Substitutions in a minibinder directed at an actinomycete N-acetyltransferase

The target is an N-acetyltransferase from Actinomycetes, with the sequence: MSAGGGTEEIRVRQDEVAGRFEILVDDVVAGFADYRDAPGVRTFPHTVVSSEFGGRGLAGRMIGEALRVTKDAGLRVNPECSFVAGYITKNPDSADLA

The starting design is a minibinder of 91 residues: PLSLIDLYLRYSPENREEFLRLVREHFRAKGMSDREIDRHIEAFLAGAELVERLKLPPGFVPVNGLDEDRTEEEVRGMDRLAREIYRRVNQ

In silico complex, binder last:
């Protein structure tokens, strides 16, 4: 018996105009991480998630992808956000610290 | 939908105290130590300050390391508690 259930589509996108990364669940924004850039450095001051989507590890998925994109762009990271700082401590290869 | 922080920010100072008391009782009933409860309350209050300062959209809350291991059921349980308290203290 097929349940007919679809697998949730989870993706991370960068909104370069707004200066933030977003994580989406079935095209609904479930969280975002603002950033600001200076020469050679991307600063992440806050990480935010929708309480409706809490408890699913979405912040970690979003930050992991955000740090990968940032490293690929040749930028170092200033993790003002304690969540991002903690993520880098647990995953030292995810970012080049400023 | 409104987050737990959004509901808290709508309380009077007196109702905020009552909310925090009931949250502590909830955590104690789940076996959490007073020290760990204090850490959760401090993180919650810091998050509430950020929601106000940054004017976050309704339902969106800052993330810290204490929240990353919560299950969906734990999140739903806290949401139900906060909404029940909200109804009591605003009527």
């Amino acid at each position: 018996m097929s349940a007919g259930g679809g697998t949730e589509e989870i993706r991370v996108r960068q909104d370069e105009v707004a200066g933030r990364f977003e994580i989406l669940v079935d095209d609904v924004v479930a969280g975002f991480a603002d950033y600001r850039d200076a020469p050679g450095v991307r600063t992440f001051p806050h990480t935010v998630v929708s309480s409706e989507f809490g408890g699913r590890g979405l912040a970690g998925r979003m930050i992991g992808e955000a740090l990968r994109v940032t490293k690929d762009a040749g930028l170092r990271v200033n993790p003002e956000c304690s969540f991002v700082a903690g993520y880098i401590t647990k995953n030292p290869d995810s970012a080049d610290l400023a | 939908p409104l987050s737990l922080i959004d509901l808290y920010l709508r309380y009077s100072p007196e109702n905020r105290e009552e909310f925090l008391r009931l949250v502590r009782e909830h955590f104690r009933a789940k076996g959490m130590s007073d020290r760990e409860i204090d850490r959760h309350i401090e993180a919650f209050l810091a998050g509430a300050e950020l929601v106000e300062r940054l004017k976050l959209p309704p339902g969106f809350v800052p993330v810290n390391g204490l929240d990353e291991d919560r299950t969906e059921e734990e999140v739903r349980g806290m949401d139900r508690l906060a909404r029940e308290i909200y109804r009591r203290v605003n009527q």

The site centers on the target strand from His46 to Ser50. Binder Gly59, Val61 and Val63 form backbone hydrogen bonds with target Ser51, Val49 and Thr47, respectively, while binder Leu50, Leu54, Leu56 and Phe60 rest against the strand. Nearby, a binder loop reaches the target helix bearing Phe83 and Lys90.

All structures and binding effects are computed, not measured. Each mutant is built from, and compared with, the best design so far, called the incumbent.

Tyrosine in place of Val63 is predicted to destabilize the complex. This loop position keeps its backbone bond to target Thr47 and its contacts with target Val49, Ala59 and Phe83, but loses Val48. The binder's fourth helix also loses contact with target Gly54 and Arg56, suggesting that the larger ring fits only at a cost to its surroundings.

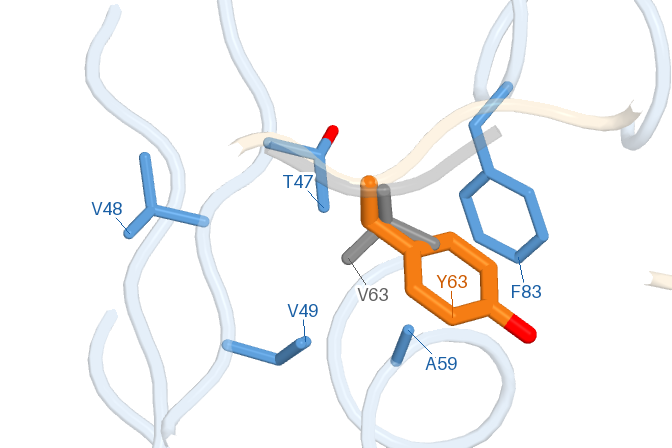
Tyrosine in place of Val63 near target Thr47, Val49 and Phe83, with the old side chain gray, the new one orange and target residues blue. Only one of the repeated predictions is pictured each time, with dashes for its possible hydrogen bonds; the description keeps to bonds found in a majority of the models.

Arginine in place of Leu50, leucine in place of Phe60 and glycine in place of Pro62 give a far poorer predicted binder. In the incumbent, Leu50 meets target His46, and Phe60 spans target Val29, Phe32 and Val48 to Ser50. The mutant cannot be placed reliably. Reduced nonpolar coverage and a more flexible binder strand are both plausible causes.

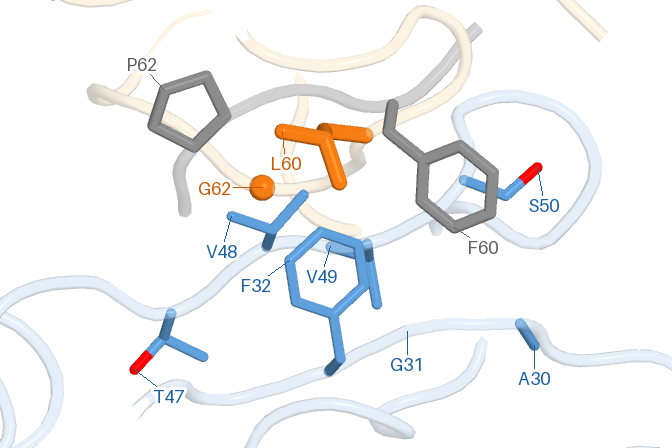
Leucine in place of Phe60 and glycine in place of Pro62, overlaid on the incumbent's pose near target Phe32 and Val48.

Methionine in place of Pro1, glycine in place of Leu54 and aspartate in place of Val61 are predicted to destabilize the complex greatly. No dependable arrangement emerges. Glycine removes a helical side chain that touches target His46, and aspartate, a poor strand former, may disturb the pairing with target Val49.

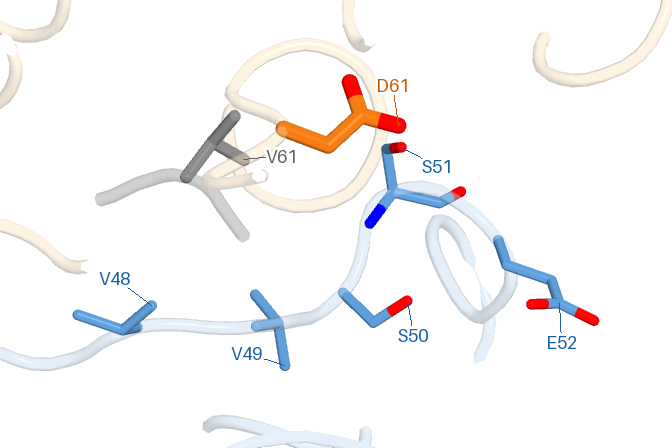
Aspartate in place of Val61, overlaid on the incumbent's pose beside target Val48 to Glu52.

With asparagine in place of Ser3, tyrosine in place of Gly59 and isoleucine in place of Phe60, predicted binding is much poorer. The mutant's position is uncertain. Gly59 bonds to target Ser51 from a loop that may need glycine's flexibility, and isoleucine lacks the broad aromatic face of Phe60.

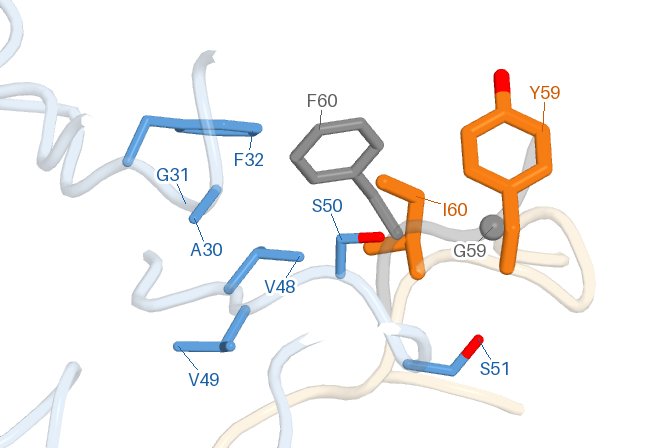
Tyrosine in place of Gly59 and isoleucine in place of Phe60, near target Phe32, Val48 and Ser51.

Isoleucine in place of Glu68 is predicted to stabilize the complex, and this mutant becomes the incumbent. The loop glutamate touches target Phe83 and forms a salt bridge with Lys90, whereas isoleucine lies against target Phe83, Gly86, Tyr87 and Lys90. Binder Asp67 now reaches Phe83 too. Nonpolar coverage of this helix appears to outweigh the loss of that salt bridge and another between binder Glu72 and target Arg56.

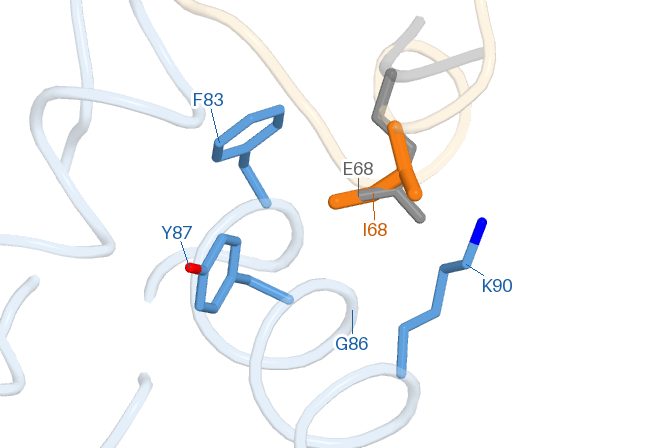
Isoleucine in place of Glu68 near target Phe83, Gly86, Tyr87 and Lys90, with the old binder overlaid on the new pose.

Alanine in place of Ile68 yields a poorer predicted binder. The methyl group reaches only target Phe83, which binder Asp67 no longer touches. Although binder Val63 picks up target Val48 and Ala59, position 68 seems to need bulk as well as nonpolar character.

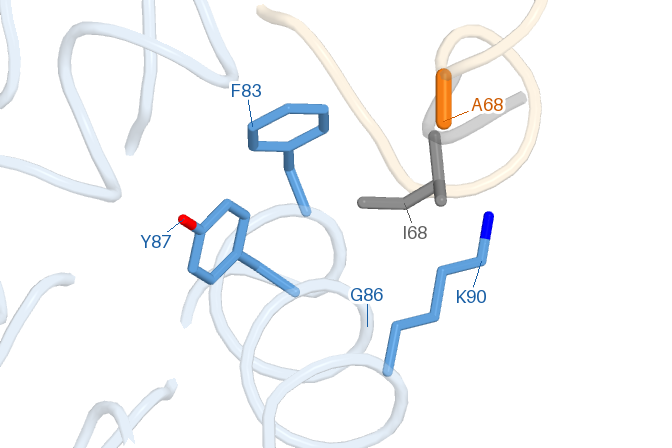
Alanine in place of Ile68, facing target Phe83, Gly86, Tyr87 and Lys90.

Alanine in place of Phe19, lysine in place of Glu52 and alanine in place of Gly77 give a better predicted binder, and all are carried forward. These positions lie in the binder's second, third and fourth helices. None touches the target consistently before or after, so the contacts do not explain the gain.

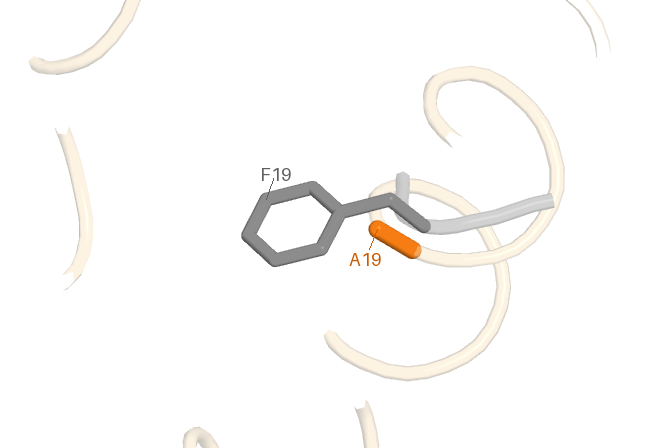
Alanine in place of Phe19, with no target residue close enough to show.

Histidine in place of Ser3, arginine in place of Pro62 and glutamine in place of Asp69 are predicted to destabilize the complex severely. Ser3 and Pro62 only graze the target, but Asp69 forms a loop salt bridge with target Lys90 that neutral glutamine cannot reproduce. Losing this charge or proline's rigidity may matter, though the mutant has no reliable pose to inspect.

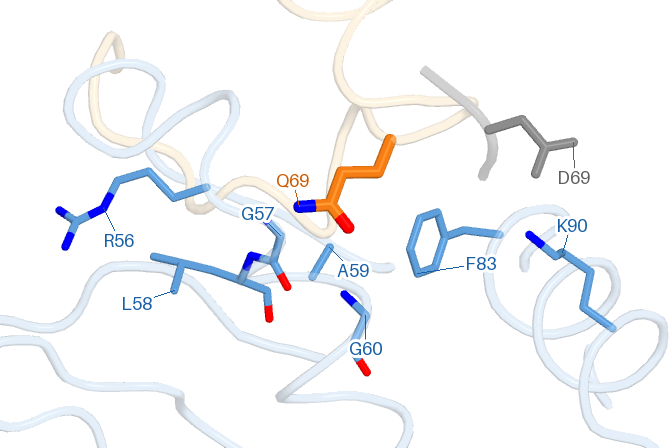
Glutamine in place of Asp69, overlaid on the incumbent's pose with target Arg56, Phe83 and Lys90.

A mutant with asparagine in place of Ser3, leucine in place of Val61 and histidine in place of Val63 is a far poorer predicted binder. Its placement is unresolved. Both valines pair with the target strand, and their beta-branched side chains may favor the extended backbone that this pairing requires.

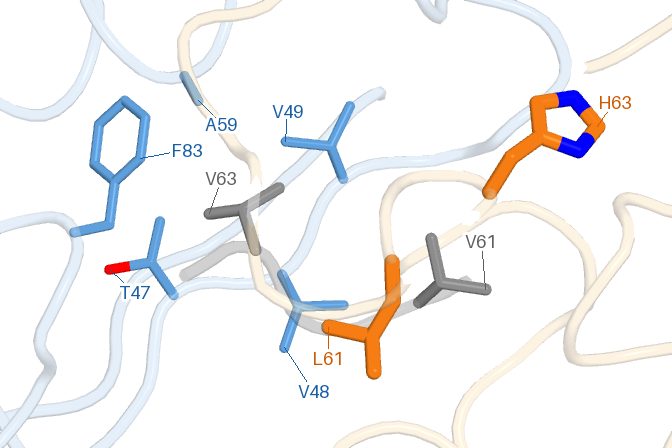
Leucine in place of Val61 and histidine in place of Val63, overlaid on the incumbent's pose near target Thr47, Val49 and Phe83.

Glycine in place of Leu50, phenylalanine in place of Val63 and histidine in place of Glu72 sharply weaken predicted binding. The original residues touch target His46, the Thr47–Val49–Phe83 patch and Gly55, respectively, while the new contacts cannot be assigned. A ring at position 63 may again fit badly, and glycine may loosen the third helix.

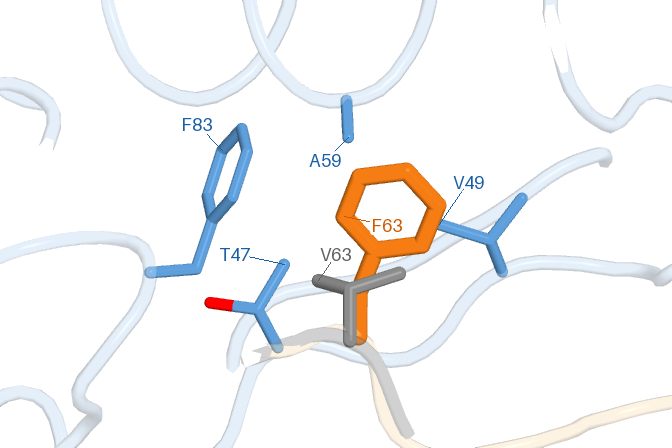
Phenylalanine in place of Val63, among target Thr47, Val49, Ala59 and Phe83.

Methionine in place of Asn64 makes a poorer predicted binder. Either loop residue merely brushes target Ser82 and Phe83. However, binder Asp67 loses target Phe83 and binder Ile68 loses target Gly86, which points to an indirect effect on the loop's shape.

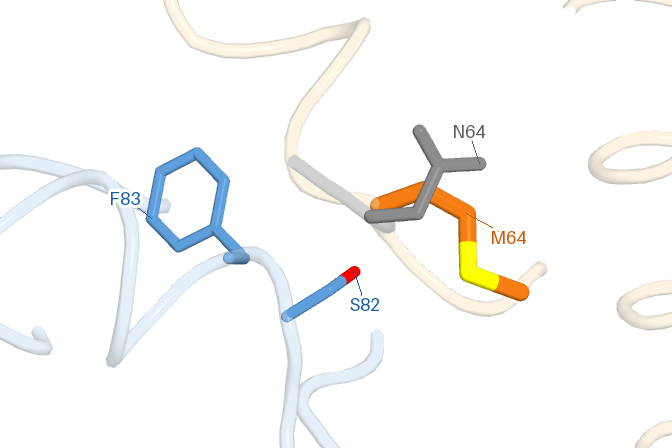
Methionine in place of Asn64, beside target Ser82 and Phe83.

Glutamine in place of Leu54, isoleucine in place of Leu56 and glutamate in place of Val75 are predicted to destabilize the complex strongly. Position 54 lets go of target His46, while positions 56 and 75 still meet target Val48 and Gly55. Uncovering His46 or bringing a charge against Gly55 may be responsible, and new contacts from binder Phe60 to target Gly31 and Val49 do not compensate.

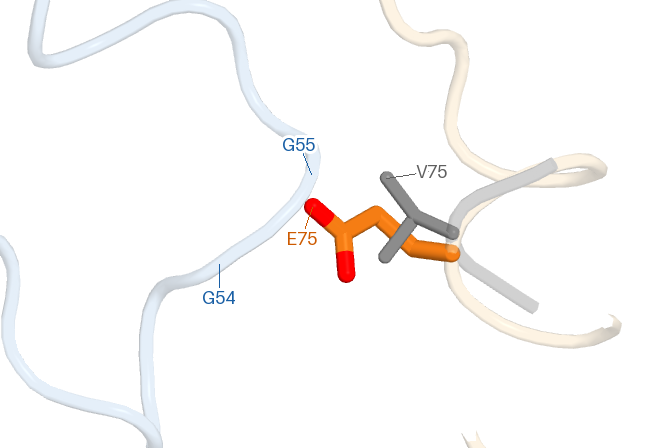
Glutamate in place of Val75, beside target Gly54 and Gly55.

Aspartate in place of Arg53, phenylalanine in place of Leu56 and asparagine in place of Asp69 produce a much poorer predicted binder. It has no trustworthy binding geometry. The substitutions reverse a charge near target His46, enlarge the loop residue on target Val48 and neutralize the partner of target Lys90, any of which could contribute.

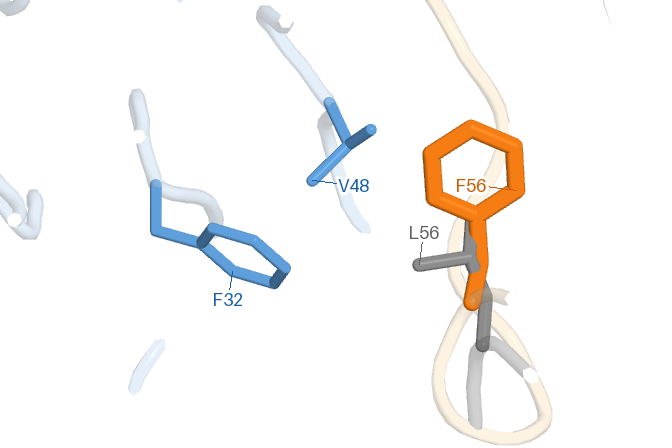
Phenylalanine in place of Leu56, near target Phe32 and Val48.

With glycine in place of Val61, methionine in place of Ile68 and glycine in place of Asp69, the modelled complex is far less stable. The backbone bond to target Val49 survives, and methionine covers the same residues as isoleucine. The salt bridge to target Lys90 disappears, as does the contact of binder Asp67 with target Phe83. The glycines may also make this segment too mobile.

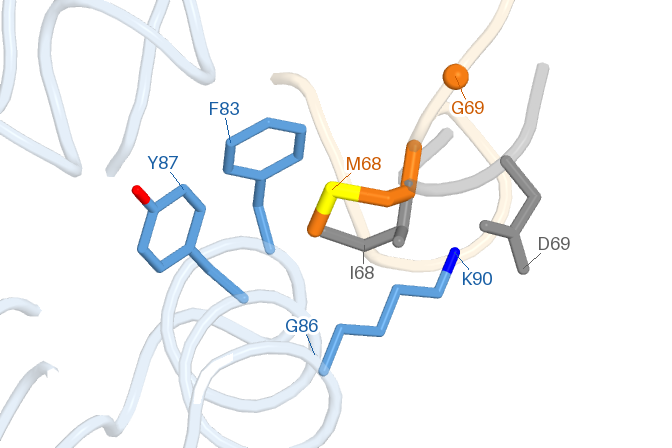
Methionine in place of Ile68 and glycine in place of Asp69, facing target Phe83, Tyr87 and Lys90.

Asparagine in place of Ser3, alanine in place of Arg10 and alanine in place of Val51 are predicted to stabilize the complex, giving a new incumbent. Near the binder's amino terminus, asparagine settles against target Ser51, which serine only skims. The two helical positions have no persistent target contact in either design. The closer fit may help, but its effect cannot be separated from that of the alanines.

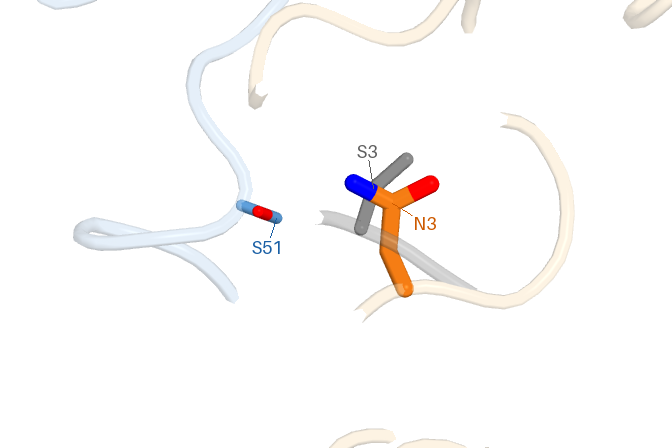
Asparagine in place of Ser3, beside target Ser51.

Phenylalanine in place of Ala19, glutamate in place of Val63 and methionine in place of Ile68 give a far poorer predicted binder. Glutamate keeps the backbone bond and adds target Ala59, but its charge probably suits this largely nonpolar patch badly. Binder positions 67, 68 and 75 also lose target Phe83, Gly86 and Gly55, respectively.

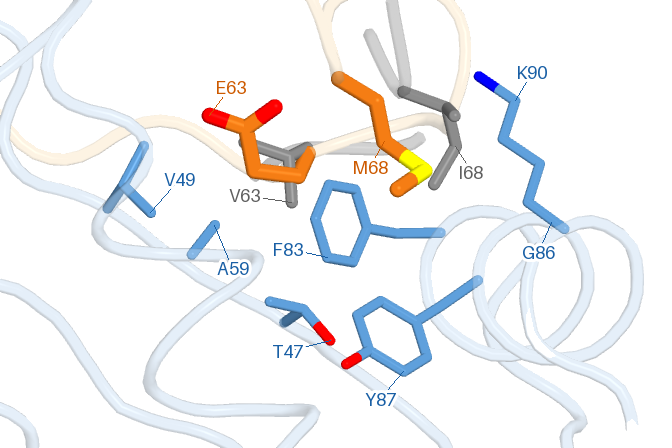
Glutamate in place of Val63 and methionine in place of Ile68, with target Val49, Ala59, Phe83 and Gly86.

Serine in place of Asn3, glutamate in place of Val63 and methionine in place of Ile68 are predicted to destabilize the complex greatly. Contact with target Ser51 fades, and binder Asp67 again loses target Phe83. Methionine keeps all of isoleucine's contacts here, so suspicion falls on the charge at position 63, although no mutant tests it alone.

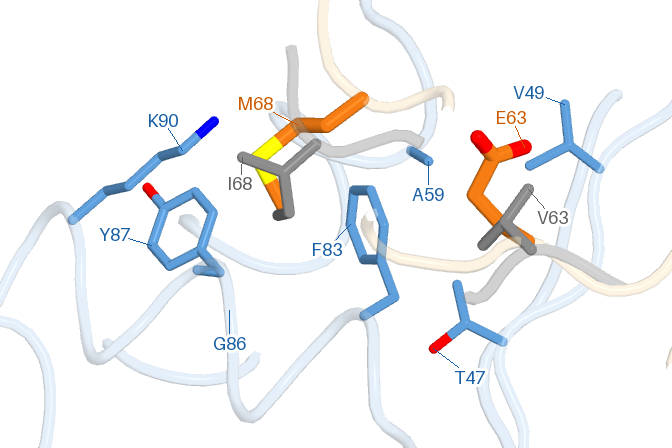
Glutamate in place of Val63 and methionine in place of Ile68, with target Thr47, Phe83, Tyr87 and Lys90.

The best design overall carries Asn3, Ala10, Ala19, Ala51, Lys52, Ile68 and Ala77, and is a far better predicted binder than the starting design. Its interface is modelled with confidence, and its sequence is: PLNLIDLYLAYSPENREEALRLVREHFRAKGMSDREIDRHIEAFLAGAELAKRLKLPPGFVPVNGLDIDRTEEEVRAMDRLAREIYRRVNQ

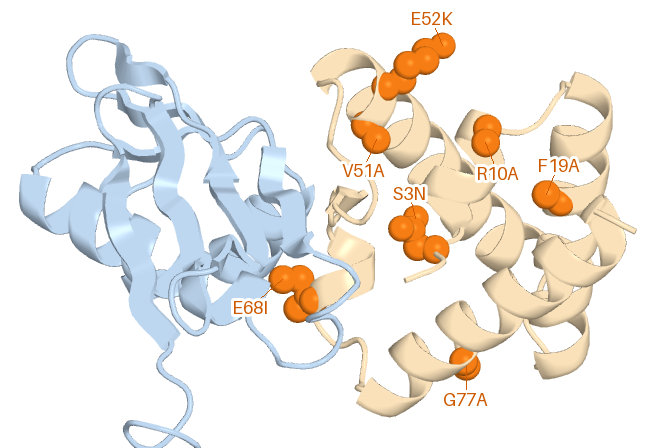
The final complex, with the target pale blue, the binder pale orange and side chains that differ from the start as orange spheres.

The predictions favor a binder that pairs its backbone with target Thr47, Val49 and Ser51, retaining Gly59, Phe60, Val61 and Pro62 and a compact, nonpolar valine at position 63. At position 68 they favor a sizable aliphatic side chain, isoleucine, across the target helix from Phe83 to Lys90, with Asn64 kept in the same loop. Evidence from combined substitutions is less direct, but supports leucines at 50, 54 and 56 over target His46 and Val48, Asp69 opposite target Lys90, Val75 against target Gly54 and Gly55, and Asn3 beside target Ser51. The predictions disfavor rings or a negative charge at 63, alanine or glutamate at 68, and combinations that replace interface side chains with glycine or remove the charge at 69.